Mutating a minibinder against a GNAT family acetyltransferase

The target is a GNAT family acetyltransferase from Enterobacteriaceae.

Target sequence: MTVISAPEMRFGTRQDVPFIIAVIRDGIRDGYFNFDEAEGLSQFESQITEAIARRERGENCADFLFVFDAPNNGTAIGFALLTGKNGANGLASHLEIRMFGVTRNERQKGFGRSMLQSILGATPGHKLEASCLPASVVMARMLTNTGFHIKDITPFGKRIFRR

Starting binder sequence: METERERRLREYRRVRRELERAYQKAYRAAVRAGDPKRALRIYSVKIETLLELFERYLRGEPLRPEDFGPRFEVVEG

This is the structural model for those sequences.
Amino acid sequence: MTVISAPEMRFGTRQDVPFIIAVIRDGIRDGYFNFDEAEGLSQFESQITEAIARRERGENCADFLFVFDAPNNGTAIGFALLTGKNGANGLASHLEIRMFGVTRNERQKGFGRSMLQSILGATPGHKLEASCLPASVVMARMLTNTGFHIKDITPFGKRIFRR
Amino acid sequence: METERERRLREYRRVRRELERAYQKAYRAAVRAGDPKRALRIYSVKIETLLELFERYLRGEPLRPEDFGPRFEVVEG
Repeated sequence: MTVISAPEMRFGTRQDVPFIIAVIRDGIRDGYFNFDEAEGLSQFESQITEAIARRERGENCADFLFVFDAPNNGTAIGFALLTGKNGANGLASHLEIRMFGVTRNERQKGFGRSMLQSILGATPGHKLEASCLPASVVMARMLTNTGFHIKDITPFGKRIFRR
Repeated sequence: METERERRLREYRRVRRELERAYQKAYRAAVRAGDPKRALRIYSVKIETLLELFERYLRGEPLRPEDFGPRFEVVEG
């Protein structure tokens, strides 16, 4: 049975940054993300901190940082970073699911699928992209099962999905 | 004296700025309301609307803001 109460989607805050970094660090170690834990993770932390600050100041920002809370106790269990991408003409052309993660202890409970469905429900009919490293088999399956198709495969095997 | 090409580009940029301001206003309201799904939806509508405006510009079609009125309503509402 895949019917569970859906995680609650909210904007990520500065208080969420340690949680998000921990999820990413575990994902790097599990082969889901290709970040240098020292330099790459620090750069990503700076990026999400600035995205949060821009949102709080009411500034234009194409980065959407979300946190998802467990329905039963309100504990953060996952996050997503979406980024608006420009086409060749310089105009925004689609949204990319740039980062997507469930905390290690809450995986395999259907939360990843519920989180993805929440994002899709907010973006009906819109072009979405996502990419998966070869080890991200579960994410690739979720993308396929929700209507994404492989657009391209990079030379090192990263699959680029489009919806 | 401004050429026709220059006039059309100026009008395209003007209409684009109007649409972008309307969407930013709606986006800020969604953020203040703590409504992440509405913020995403507003951004998605912006992308589709601006793409259509650019395509009309390239085709040499009239660039009339009223043709995008329903999209403004979605953004503001």

Every structure and effect described here comes from computational prediction, not measurement.

The first step was S44A, in the binder's second helix, where the serine rested against the target's H126. Once it was made, the predicted interaction with the target was strengthened. The alanine kept the H126 contact, while binder L40 traded the target's A122 for L95 and binder Y43 picked up A62. The serine had made no hydrogen bond to the target, so its hydroxyl was probably expendable, and alanine, which favors helices, may have let its neighbors settle better. The S44A design became the template.

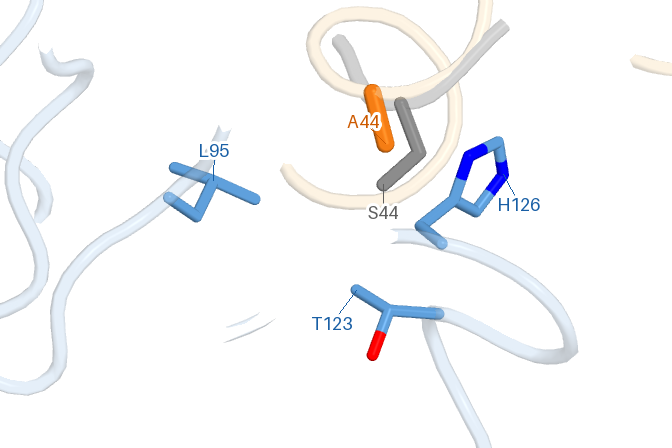
S44A beside target residues L95, T123 and H126, with the old side chain in gray, the new one in orange and the target's residues in blue. In every panel, a dashed line is a polar contact in that particular model; the text counts only contacts that most of the models share.

Next came P36A, at the start of the same helix. The proline lay against the target's M9, R10, F11 and F66. Given this mutation, the model expected essentially unaltered binding. Alanine lost M9 but held the rest, which suggests that a small nonpolar side chain was enough here. The template kept its proline.

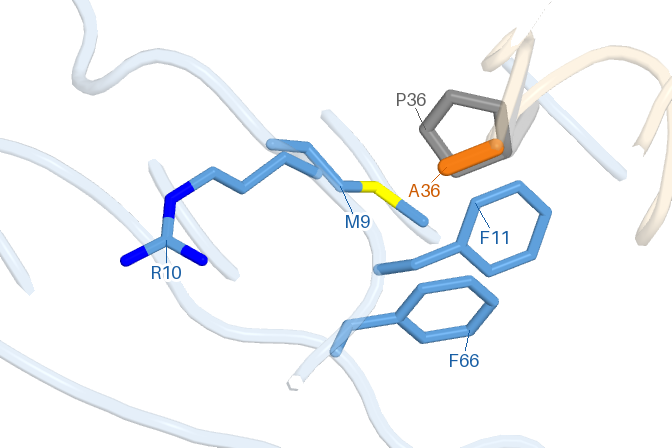
P36A with target residues M9, R10, F11 and F66.

I47Y replaced an isoleucine that sat on the target's A92, S93 and H94, where a loop runs into a strand. The mutation impaired predicted binding. Tyrosine still touched A92 and S93 and even formed a hydrogen bond to the S93 backbone, but it contacted H126 in place of H94. The long, flat ring probably fitted this spot less well than the compact isoleucine, and the new hydrogen bond did not make up the difference. I47 stayed.

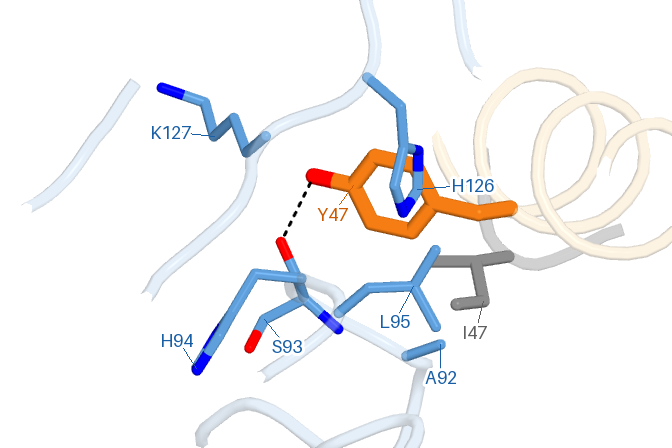
I47Y with target residues A92, S93, H94, L95, H126 and K127.

E48K reversed the charge of a binder glutamate that both leaned on the target's H126 and hydrogen-bonded to it. Assessed against the target, the variant showed no real change in predicted affinity. Lysine gave up the hydrogen bond but still lay against the histidine, so neither that bond nor the negative charge appeared essential. The mutation was not carried forward.

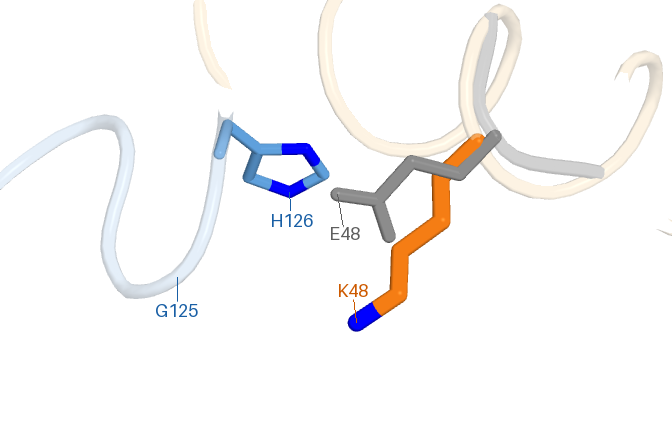
E48K with target residues G125 and H126.

G69S altered a glycine in the binder's third helix that had no steady contact with the target. With it in place, modelled binding was about the same as for the template. The serine found no lasting contact either, which probably explains the indifference. The template was unchanged.

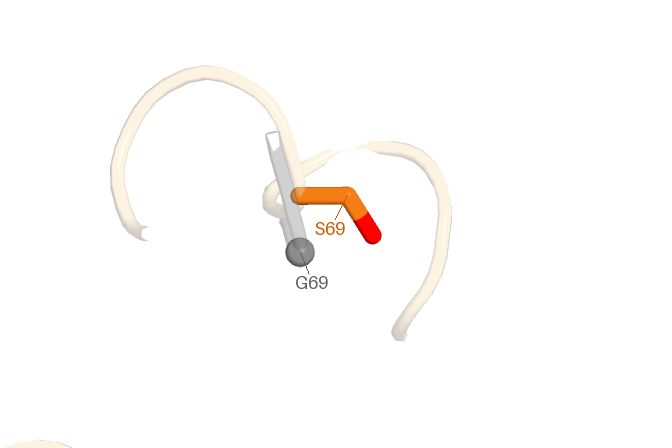
G69S, with no target residue close enough to be drawn.

E48Y returned to the glutamate that packed and hydrogen-bonded against the target's H126. What it did, basically, was reduce predicted binding. Tyrosine left H126 and hydrogen-bonded to the backbone of the target's G125 instead. Elsewhere, binder Y27 lost the target's F64 and binder L40 lost L95. Since lysine had been tolerated while staying on H126, the likely trouble was a bulky ring that abandoned the histidine and disturbed the fit further along. The glutamate was retained.

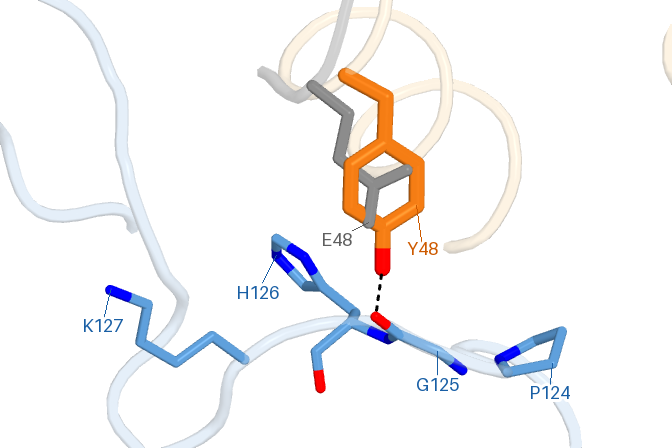
E48Y with target residues P124, G125, H126 and K127.

The next step, L51Q, changed a leucine in the second helix that only grazed the target's loop residues N89 and L91. Once it was made, the modelled interaction was strengthened. Glutamine hydrogen-bonded to N89 and to the backbone of L91 and A92, and it packed against S93, although binder Y27 lost its contact with the target's F64. A loop can leave backbone groups in need of partners, and an amide can both donate and accept hydrogen bonds, which leucine's side chain cannot do. That match probably accounted for the gain. The template now carried S44A/L51Q.

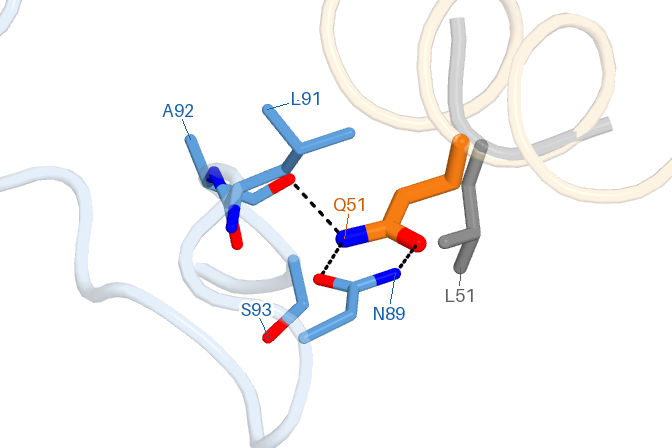
L51Q with target residues N89, L91, A92 and S93.

Y12H, in the binder's first helix, replaced a tyrosine that just brushed the target's L91. Given this swap, the model expected binding much like the template's. Histidine made no steady contact with the target, so the tyrosine's glancing touch had apparently been worth little. The mutation was set aside.

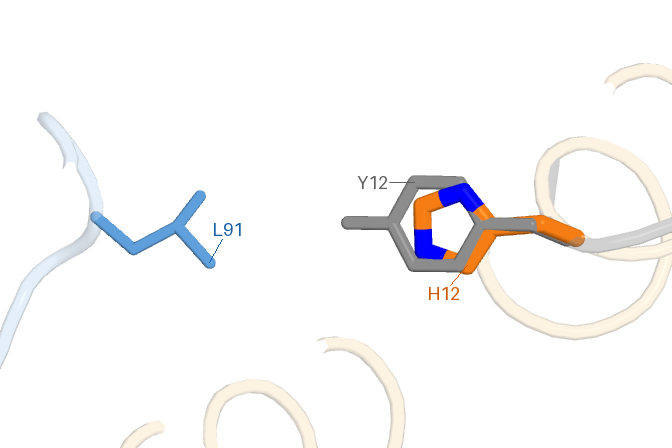
Y12H with target residue L91.

E48D shortened the binder glutamate that lay on the target's H126 and hydrogen-bonded to it. This did not appreciably move predicted binding. Aspartate preserved both interactions, and the backbone of binder A44 gained a hydrogen bond to H126 as well. Glutamate, aspartate and lysine all stayed against the histidine and fared alike, whereas tyrosine left it and fared worse, so that contact seemed to matter more than length or charge. The template kept E48.

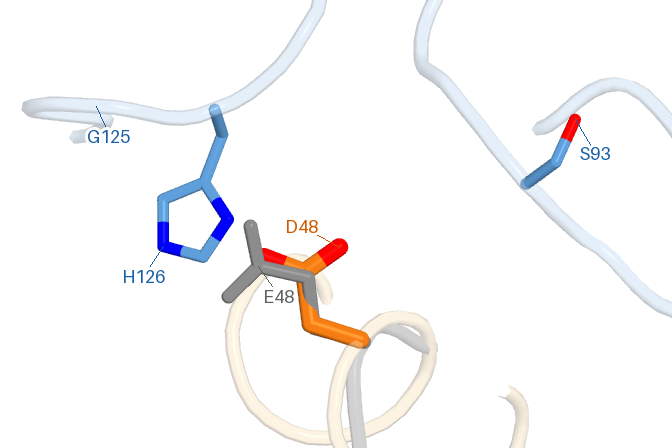
E48D with target residues S93, G125 and H126.

D35N removed a negative charge from the binder loop leading into the second helix, where the aspartate made only marginal contact with the target's F11. The variant came out with no clear change in computed affinity. Asparagine was just as peripheral, and although binder Y27 regained the target's F64, that brought no evident benefit. D35 remained in the template.

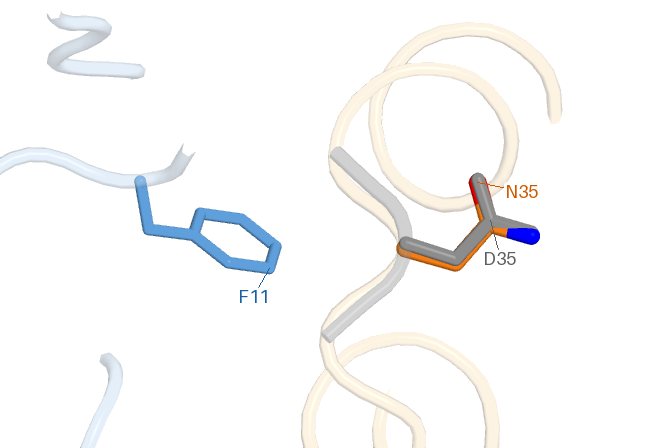
D35N with target residue F11.

K37Q changed a lysine near the start of the second helix that lay across the target's M9, S118 and A122. With glutamine in place, predicted binding was on a par with the template's. The new side chain packed on M9 and A122 and hydrogen-bonded to the S118 backbone, while binder R41 formed hydrogen bonds to the backbone of the target's G121 and A122. These bonds may have been exposed enough that water could serve equally well, though the contacts alone did not settle that. The mutation was not adopted.

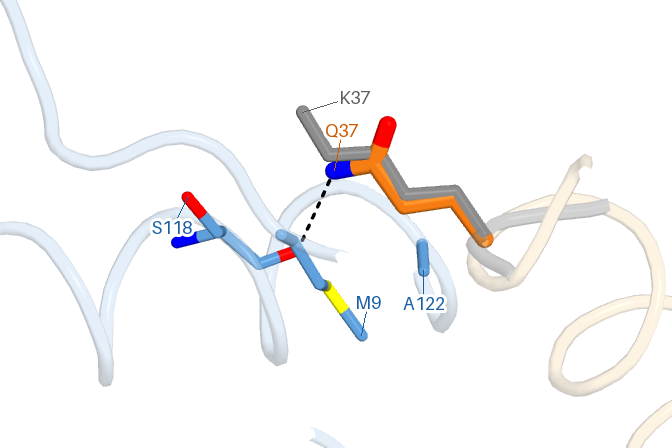
K37Q with target residues M9, S118 and A122.

Q51M put methionine in place of the binder glutamine that hydrogen-bonded to the target's N89, L91 and A92 and rested on S93. What this did was weaken predicted binding. Methionine kept the S93 contact but none of the hydrogen bonds, and binder I47 lost S93. Binder Q24 and Y27 gained packing on the target's N60 and F64, respectively, without making up the loss. Methionine has roughly glutamine's reach, so this result, together with the earlier leucine, pointed to the amide as the useful feature. Q51 stayed.

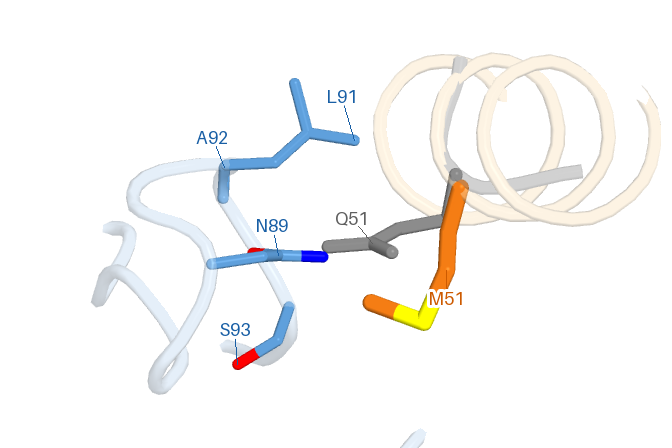
Q51M with target residues N89, L91, A92 and S93.

A39Q enlarged an alanine in the second helix that sat against the target's F11. Once it was made, the predicted interaction was undermined. Glutamine touched both F11 and F64, but binder L40 lost the target's F64 and L95, and binder Y43 lost A62. Binder L40 and R41 picked up contacts with A122. The longer, polar side chain probably crowded the aromatic patch and nudged the helix away from its better seating. The template kept the alanine.

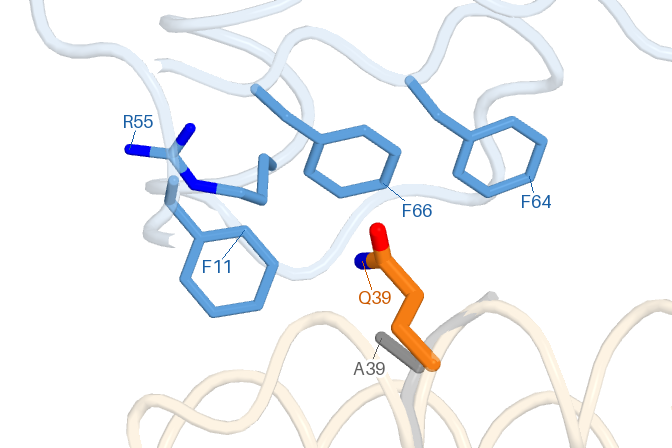
A39Q with target residues F11, R55, F64 and F66.

K37A cut back the binder lysine that spanned the target's M9, S118 and A122. Given this truncation, the model expected binding to be largely unaltered. Alanine scarcely reached M9 and A122. With lysine, glutamine and alanine all performing alike, this position seemed to contribute little despite its contacts. The lysine was left in place.

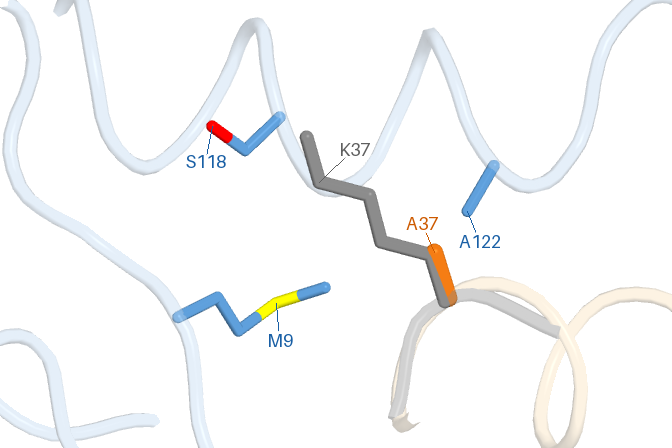
K37A with target residues M9, S118 and A122.

R41Q replaced an arginine in the second helix that only skimmed the target's A122. It made no appreciable difference to modelled binding. Glutamine skimmed A122 in the same way, and binder Y27 again recovered the target's F64. The position probably lay too far toward the edge of the interface for its charge to count. The template kept R41.

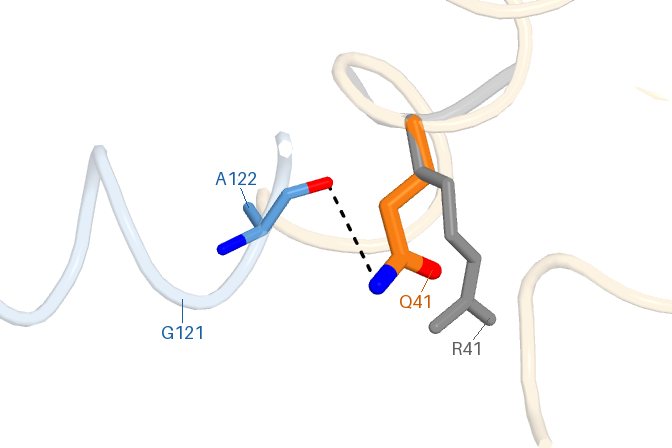
R41Q with target residues G121 and A122.

G34Y added a large ring to the binder loop before the second helix, where the glycine had only a slight contact with the target's F11. The variant showed about the same predicted affinity as the template. Tyrosine hardly engaged F11 either, so being near an aromatic residue was apparently not enough to produce useful packing. Binder R41 gained a hydrogen bond to the backbone of the target's A122, with no evident effect. The mutation was not kept.

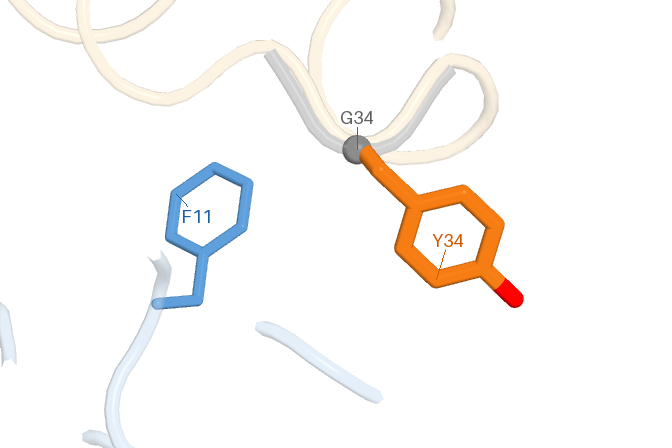
G34Y with target residue F11.

The best design overall was S44A/L51Q. Its predicted binding was far better than the starting design's, and its interface was modelled with confidence.

Final binder sequence: METERERRLREYRRVRRELERAYQKAYRAAVRAGDPKRALRIYAVKIETLQELFERYLRGEPLRPEDFGPRFEVVEG

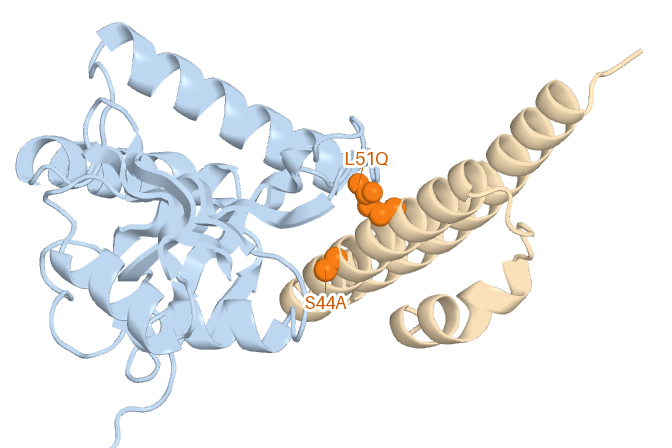
The whole final complex, with the target in pale blue, the binder in pale orange and the side chains that differ from the start, A44 and Q51, as orange spheres.

For this target, the predictions favored a binder whose second helix lays nonpolar side chains across a largely hydrophobic surface. Binder L40 covered the target's F64, F66, L82, L95 and T123, and binder Y43 covered A62, F64, G84 and L95. Further along, binder F54 rested on the target's N89 and L91. From the first helix, binder Q24 and R28 hydrogen-bonded to the target's G58 backbone, and V31 touched R55. None of these binder residues was mutated, so their importance was inferred from contacts alone.

Among the binder positions tested, the predictions favored small or compact nonpolar residues around that core: proline or alanine at 36, alanine at 39 against the target's F11, alanine at 44 against H126, and isoleucine at 47 against A92, S93 and H94. Position 48 accepted either charge in side chains that stayed on H126. Position 51 did best with glutamine, whose amide could bond to the target's N89 and the neighboring loop backbone.

The predictions disfavored tyrosine at binder positions 47 and 48, glutamine at 39, and leucine or methionine at 51. The mutations tried at 12, 34, 35, 37, 41 and 69 made little difference. Extra hydrogen bonds did not by themselves improve predicted binding, and the ones that accompanied a gain were those made to the target's loop from N89 to A92.